# Workshop: Reading a Nanobody Interface on an ANTAR Domain Protein

The starting design is a nanobody of 113 residues, set against an ANTAR domain-containing protein from Thiomonas, of which the chain shown may be only one domain. ANTAR domains are best known as RNA-binding modules in bacterial gene regulation. Structures and outcomes alike are computed, not measured: each sequence change is judged by how a structure prediction model rates the interface. Numbering simply runs along each chain as shown, not by an antibody scheme.

Target sequence: MISRLEAAQRVIAMARLGRKPTRDAARQTLDMIDLAENQLKRHSGSGVFDLSAARAAAAVLALDHLPNEATCIGAVRVLGWTISQLRENDPA

Starting design: QVQLQESGGGLVQPGGSLRLSCAASGTILSKYSSGWYRQAPGKERELVASILKSGKTFYAESVEGRFTISRDNVKNTLYLQMNSLKPEDTAMYYCRDNKYGSWGQGTQVTVSS

The two are predicted to dock like this:
């Protein structure tokens, strides 16, 4: 899970810099975020993790557009925080 | 076993302030991340603020600049200072220990004119 979130974060970070991913990479990024959120809901319950800002950025990329800078910053921030929480509490 | 007890909720007018407390036993808050969550009627529980063992904090965008999470390691207590309260902040507020996944019983915050 963590490695998929890191990959998604890298794609969105590059999008912030104006580097549009390939259409396949954009769709894969959205799929990785959706999969991660579903897995987090099953493991920790609803409302513990919130990837909606990351999903919003990835959805724009999947439509072959670049999200604005604020959207990218918010997405990268929430992904980074989620990764940090997962690393701190696993493999405890 | 982990026990978390929230307190400090209440009824306040818009623009008011409250300070929530979560007294913990059976876990050491300074060793793990923990956080505050809230659930309004008919909505999913959502993250409000969290704090890592390092002391680094994260806030939901809707509360950034208005709420402050903090931890007293001597008292083993988690706090949420809530300023500039709005009606949309009305919810049951829960603390969570992220090591064991334990929840408190919740404390109600109601913001109404």
């Amino acid at each position: 899970m963590i490695s998929r979130l890191e990959a998604a974060q890298r794609v969105i970070a590059m999008a912030r810099l104006g580097r549009k991913p390939t259409r396949d990479a954009a769709r894969q990024t959205l799929d990785m975020i959706d999969l991660a959120e579903n897995q987090l809901k099953r493991h920790s319950g609803s409302g513990v993790f919130d990837l909606s800002a990351a999903r919003a950025a990835a959805a724009v990329l999947a439509l072959d557009h670049l999200p604005n800078e604020a959207t990218c910053i918010g997405a990268v921030r929430v992904l980074g925080w989620t990764i940090s929480q997962l690393r701190e509490n696993d493999p405890a | 076993q982990v026990q978390l007890q929230e307190s400090g909720g209440g009824l306040v007018q818009p623009g008011g302030s409250l300070r929530l407390s979560c007294a913990a036993s059976g876990t050491i808050l300074s060793k793990y991340s923990s956080g505050w969550y809230r659930q309004a009627p008919g909505k999913e529980r959502e993250l409000v603020a969290s704090i890592l063992k390092s002391g680094k904090t994260f806030y939901a965008e809707s509360v950034e600049g208005r709420f402050t999470i903090s931890r007293d390691n001597v008292k083993n207590t988690l706090y949420l200072q809530m300023n500039s309260l709005k009606p949309e902040d009305t919810a049951m507020y829960y603390c969570r220990d992220n090591k064991y996944g334990s929840w408190g019983q919740g404390t109600q915050v109601t913001v109404s004119s």

The binder sits on target helix residues R77, W81, E88 and N89, and reaches the loop residue V48. From CDR1, binder S33 hydrogen-bonds to N89. In CDR2, S50 hydrogen-bonds to W81 and packs against it, L52 lies against E88, K53 packs on E88 and bonds to it through its backbone, and F58 covers W81. R96 in CDR3 rests on V48, as do framework residues Y37 and W103; Y37 also hydrogen-bonds to V48's backbone. Framework E64 forms a salt bridge with R77.

## 1. Variant L52T

What happens when L52, in the binder's CDR2, becomes the smaller, more polar threonine?

Result: predicted affinity falls, and the running best stays as it is. L52 packs on target E88 beforehand; for T52 the model offers no placement it trusts, so its contacts are unknown. A likely reason is that threonine gives up some of leucine's greasy surface.

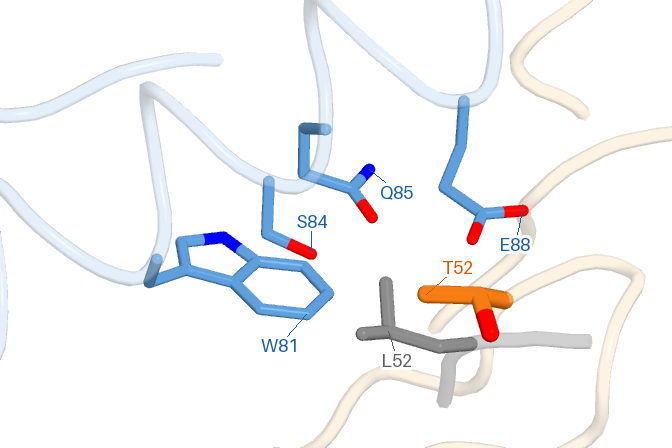
L52T, with the old side chain in gray, the new one in orange and target residues W81, S84, Q85 and E88 in blue. Dashes in these pictures mark polar contacts in a single prediction; the description keeps to bonds found in a majority of the models.

## 2. Variant R96F

Can an aromatic ring stand in for the long, charged side chain of R96 in CDR3?

Result: this swap is predicted to weaken binding, so R96 stays in the running best. The arginine packs on target V48, in a loop. F96 has no reliable modelled position, and the contacts don't explain the drop.

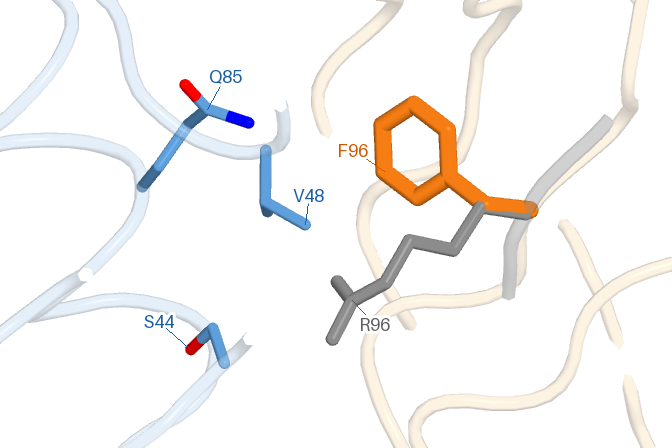
R96F laid onto the earlier design's pose, near target residues S44, V48 and Q85.

## 3. Variant K53S

What if K53 in CDR2 is cut down to serine, losing its length and its positive charge?

Result: predicted binding is stronger, and the running best now carries S53. The backbone hydrogen bond from position 53 to target E88 survives, and the packing of K53 on E88 gives way to a side-chain hydrogen bond from S53. That added bond may be what helps, even though Y37 loses its bond to V48's backbone and S50 its bond to W81.

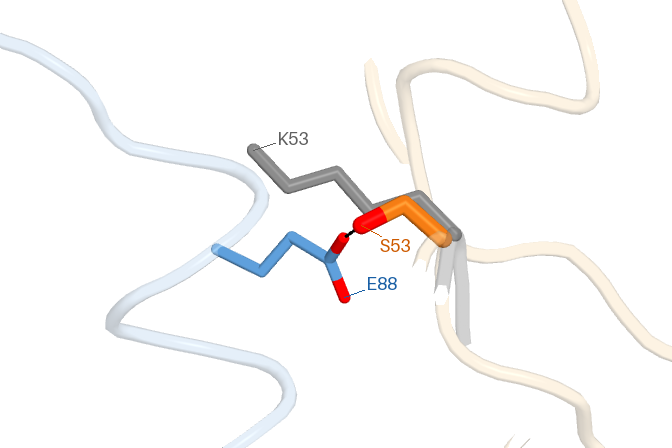
K53S beside target residue E88.

## 4. Variant F58V, R96F

How does the running best take two swaps at once, F58V in CDR2 and R96F in CDR3?

Result: predicted affinity drops sharply, and neither swap is kept. F58 packs on target R77, V78 and W81, while R96 packs on V48. Neither new side chain is placed with any certainty. Valine's smaller, non-aromatic surface probably covers W81 less well, but the pair can't show how the loss divides.

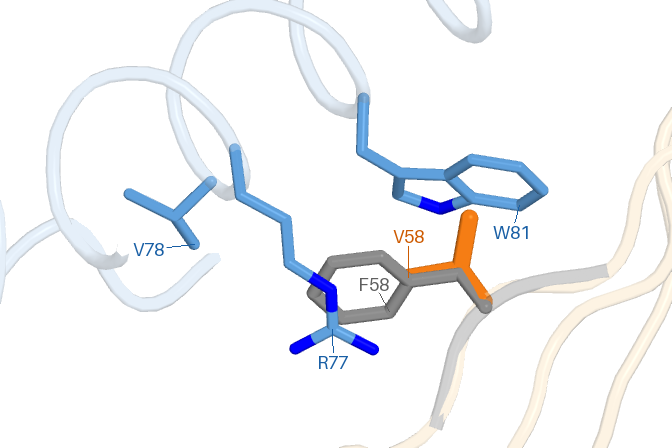
F58V laid onto the earlier design's pose, near target residues R77, V78 and W81.

## 5. Variant S53F, R96T

What do S53F in CDR2 and R96T in CDR3 do together, one adding bulk and the other removing it?

Result: predicted binding is far weaker, and the running best is unchanged. S53 bonds to target E88 through both backbone and side chain, and R96 packs on V48. The model can't settle either replacement. Phenylalanine has no side-chain group to hydrogen-bond with E88, which may contribute, though the two effects remain entangled.

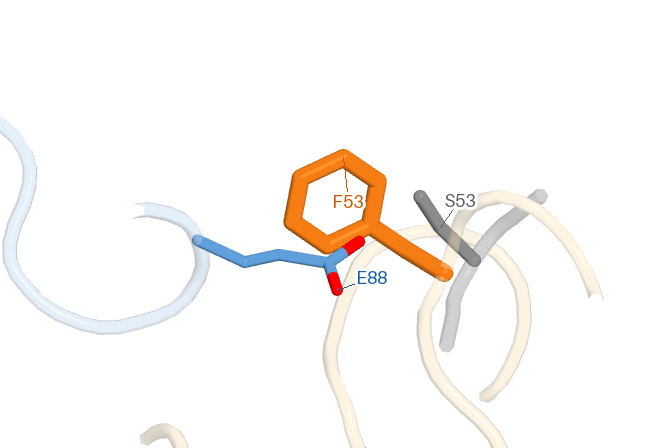
S53F laid onto the earlier design's pose, near target residue E88.

## 6. Variant K99R

Does it matter which positively charged residue sits at position 99 in CDR3?

Result: predicted affinity holds about level, so the running best keeps K99. The lysine only grazes target N89 and P91, and R99 does much the same, just reaching A92 as well. With the charge kept and contact so light, little seems to be at stake.

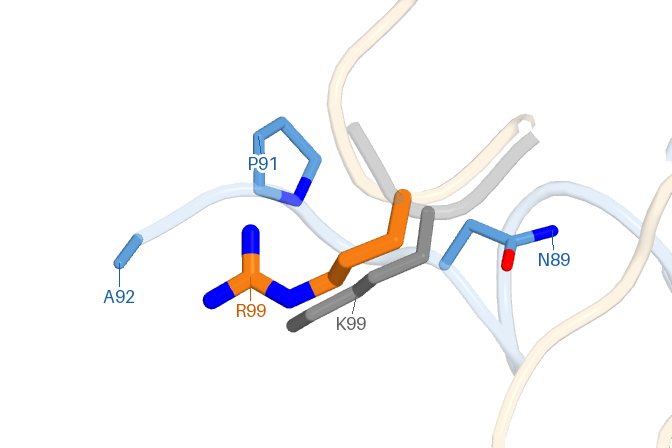
K99R near target residues N89, P91 and A92.

## 7. Variant S50H

Is there room for histidine's ring where S50 sits in CDR2?

Result: the swap is predicted to weaken binding greatly, and S50 remains. This serine packs on target W81 and hydrogen-bonds to Q85. H50 has no dependable placement. Histidine can also hydrogen-bond, so its greater size is the likelier problem.

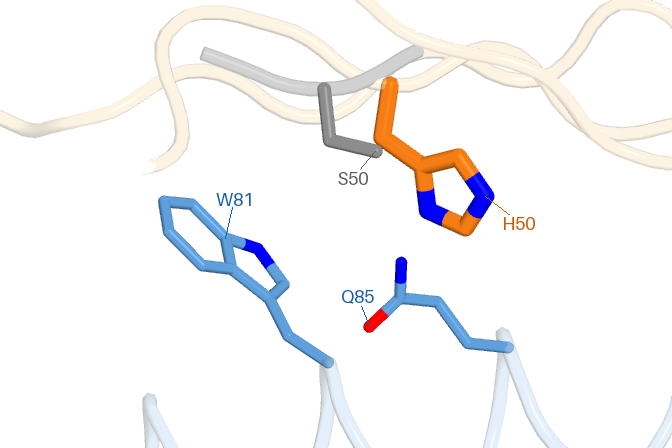
S50H near target residues W81 and Q85.

## 8. Variant S53T, Y59D

What comes of S53T, which keeps a hydroxyl, made together with Y59D, which brings in a negative charge, both in CDR2?

Result: predicted affinity decreases, and the running best stands. T53 keeps both hydrogen bonds to target E88 and adds packing there, and Y37 regains its bond to V48's backbone. D59 keeps the backbone bond to R77 and gains a salt bridge with it, but E64 loses its own. The new charge pair may therefore merely replace the old one; which swap does the harm is unresolved.

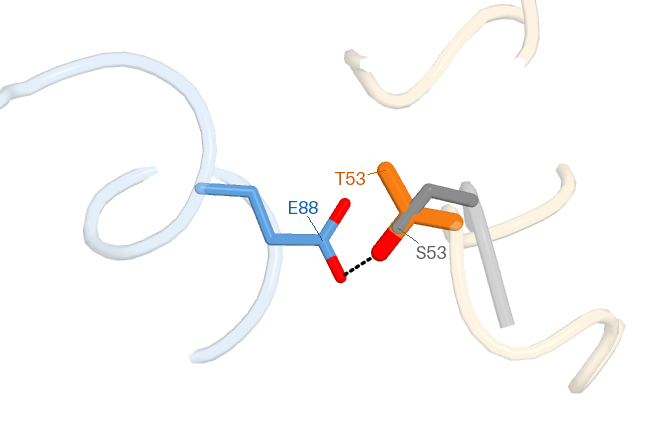
S53T beside target residue E88.

## 9. Variant R96K

Is a positive charge all that position 96 in CDR3 needs?

Result: predicted binding is much weaker with lysine, and R96 stays. The arginine packs on target V48, while K96 has no trustworthy position in the model. Since the charge is kept, charge alone evidently doesn't account for arginine's role.

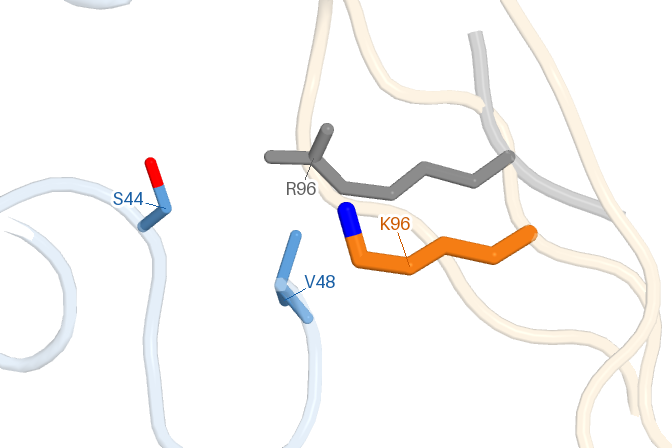
R96K near target residues S44 and V48.

## 10. Variant S50V

What if S50 in CDR2 gives up its hydroxyl and becomes valine?

Result: predicted affinity falls, and the running best is unchanged. S50 packs on target W81 and hydrogen-bonds to Q85. V50 packs on L63 instead, because the whole binder is modelled in a different pose. Valine's side chain can't hydrogen-bond, which may loosen the original arrangement.

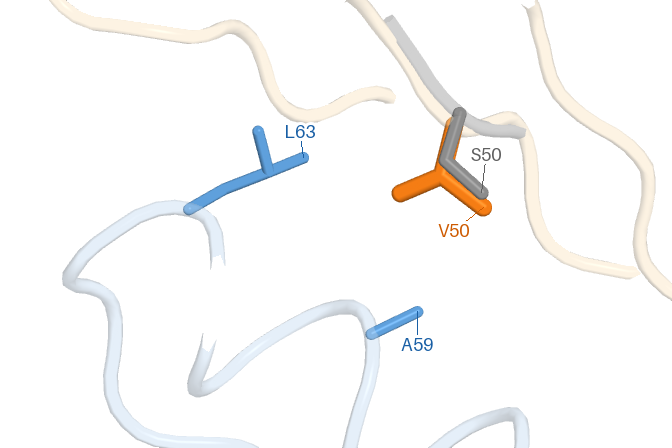
S50V near target residues A59 and L63, with the old binder laid onto the new pose.

## 11. Variant L52F, Y59F

What do two phenylalanines do in CDR2, L52F adding a ring and Y59F removing a hydroxyl?

Result: predicted affinity rises strongly, and both swaps join the running best. L52 packs on target W81 and E88; F52 also reaches S84 and Q85. Position 59 keeps its backbone bond to R77. Elsewhere, S33 gains a backbone bond to E88, Y37 a bond to V48's backbone, and L47 packing on W81. The broader aromatic surface at 52 is a plausible cause, but the pair doesn't prove it.

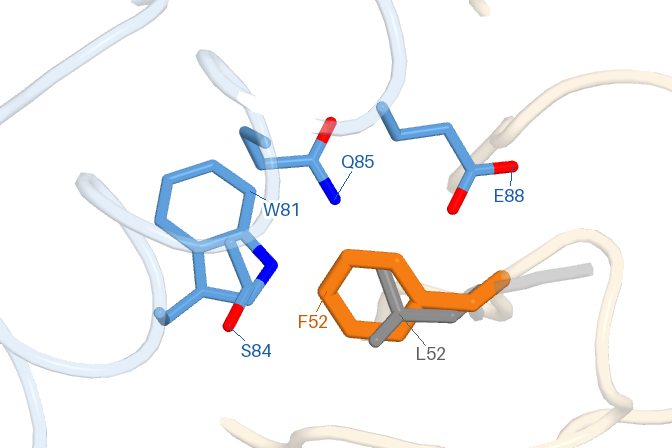
L52F near target residues W81, S84, Q85 and E88.

## 12. Variant F59Y, R96Y

What if F59Y restores the hydroxyl in CDR2 while R96Y puts an aromatic residue in CDR3?

Result: there is next to no change in predicted affinity, and the running best keeps F59 and R96. Position 59 still bonds to target R77 through its backbone, Y96 packs on V48 as R96 does, and S33 adds packing on E88. Largely preserved contacts fit the level outcome, although opposing effects could also cancel.

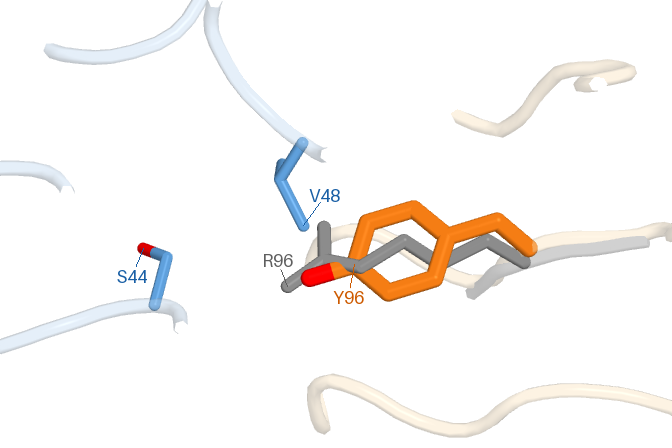
R96Y near target residues S44 and V48.

## 13. Variant F58W

Would a still larger aromatic ring serve at position 58 in CDR2?

Result: predicted binding is far weaker, and F58 stays. The phenylalanine packs on target R77 and W81; W58 keeps only W81. N98 gains packing on Q85, but S50 loses its hydrogen bond there. Tryptophan is probably too big for this spot.

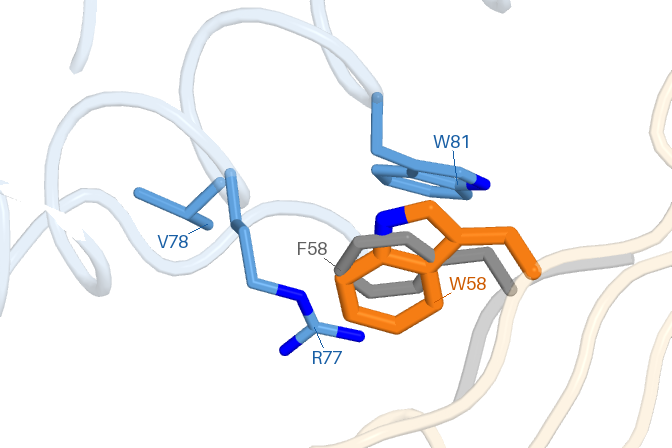
F58W near target residues R77, V78 and W81.

## 14. Variant S53E

How does a negative charge fare at position 53 in CDR2?

Result: the swap is predicted to weaken binding severely, and S53 is retained. The serine's backbone and side-chain hydrogen bonds to target E88 both vanish, leaving E53 with only glancing contact. Two negative charges so close together likely repel.

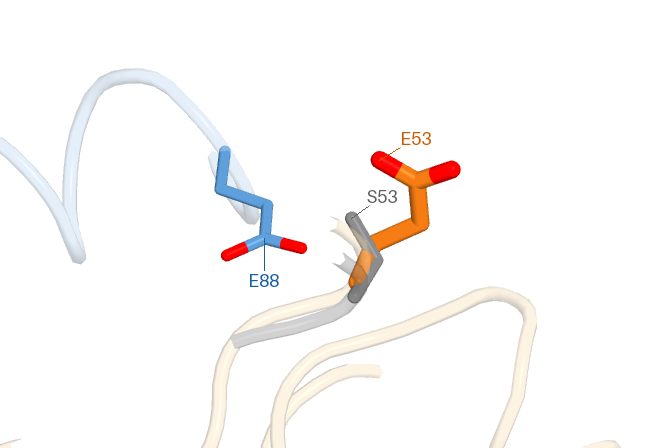
S53E beside target residue E88.

## 15. Variant K31I, S53K

What if K31I removes a charge from CDR1 while S53K brings one back to CDR2?

Result: predicted affinity stays roughly where it was, and the running best is unchanged. K31 only brushes target E88, and I31 has no lasting contact. K53 loses both of S53's bonds to E88, F52 loses its packing on Q85 and E88, and S50 its bond to Q85. In exchange, S33 bonds to E88, and N98 to E88 and Q85's backbone. These gains may offset the losses.

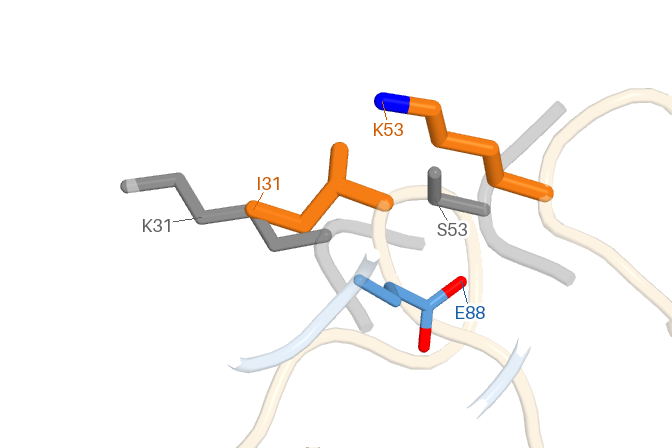
S53K and K31I near target residue E88.

## 16. Variant S33T, F58W

How do S33T, a small enlargement in CDR1, and F58W in CDR2 behave together?

Result: predicted affinity falls steeply, and neither swap is adopted. S33 hydrogen-bonds to target Q85 and, through its backbone, to E88; F58 packs on R77 and W81. Neither new residue is modelled reliably. F58W alone does similar damage, so the effect of S33T can't be read here.

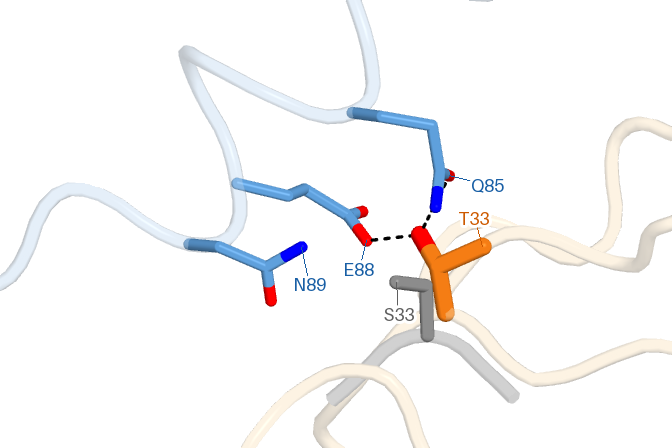
S33T near target residues Q85, E88 and N89.

## 17. Variant F52S

What remains if F52 in CDR2 is reduced to a small, polar serine?

Result: predicted binding is weaker, and F52 stays. The phenylalanine packs on target W81, S84, Q85 and E88, whereas S52 has only a faint touch on E88. S50 also loses its bond to Q85. The missing aromatic surface is the likely cause.

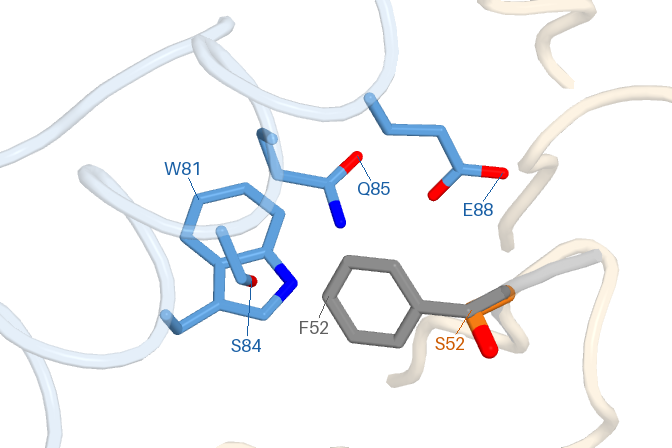
F52S near target residues W81, S84, Q85 and E88.

## 18. Variant N98F

What if N98, a polar residue in CDR3, becomes phenylalanine?

Result: predicted affinity increases, and F98 enters the running best. N98 hydrogen-bonds to target Q85; F98 packs on W81, Q85 and N89 instead. S50 loses its bond to Q85, yet the wider hydrophobic contact probably outweighs both lost bonds.

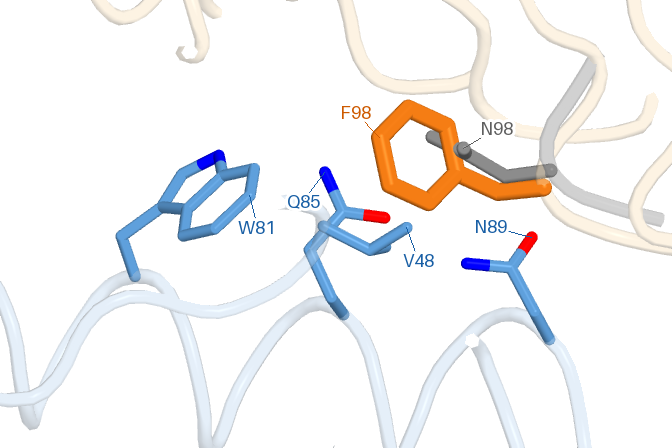
N98F near target residues V48, W81, Q85 and N89.

## 19. Variant Y32F, F58L

What do Y32F, losing a hydroxyl in CDR1, and F58L, losing a ring in CDR2, do together?

Result: predicted binding is far weaker, and the running best stands. Y32 only skims target E88 and N89, while F58 packs on R77 and W81. Neither replacement has a dependable position. Losing the ring at 58 is the likelier cause, though the pair leaves this open.

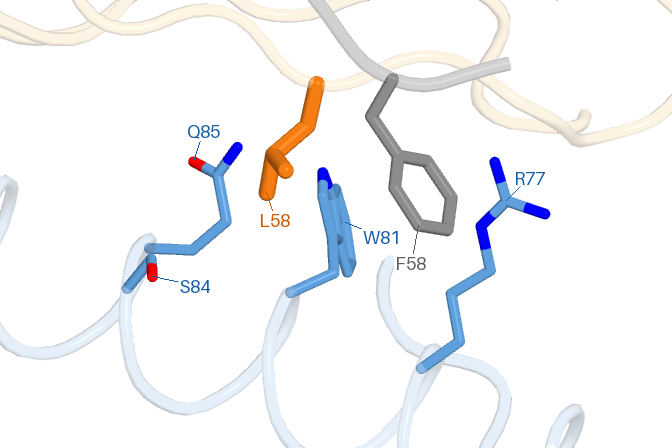
F58L near target residues R77, W81, S84 and Q85.

## The overall best design

The overall best is the starting design with K53S, L52F, Y59F and N98F, and its predicted affinity is far higher than the start's.

Final design: QVQLQESGGGLVQPGGSLRLSCAASGTILSKYSSGWYRQAPGKERELVASIFSSGKTFFAESVEGRFTISRDNVKNTLYLQMNSLKPEDTAMYYCRDFKYGSWGQGTQVTVSS

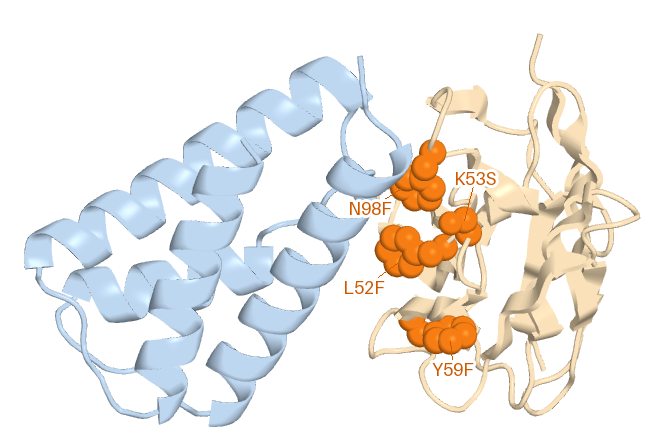
The whole final complex, with the target in pale blue, the binder in pale orange and the side chains that differ from the start as orange spheres.

## What this target wants from a binder

The predictions favor a binder that covers W81 and its helix neighbors with well-sized aromatic rings. Position 52 favors phenylalanine over small, polar side chains, and phenylalanine at 98 extends that cover. Position 58 favors phenylalanine itself: tryptophan alone fares far worse, and valine and leucine do too, though only in paired swaps.

Near E88, position 53 favors a small hydrogen-bonding serine. Lysine may be tolerated in the later design, but glutamate is best avoided. Position 50 favors serine over both bulky histidine and greasy valine.

At 96, arginine is the safe choice against V48. Lysine and phenylalanine do worse, while tyrosine holds level in a paired swap. Position 59 seems to accept phenylalanine or tyrosine, since its bond to R77 comes from the backbone. S33, Y37, E64 and W103 also touch the target, but no variant tests any of them alone, so keeping them is caution rather than a lesson.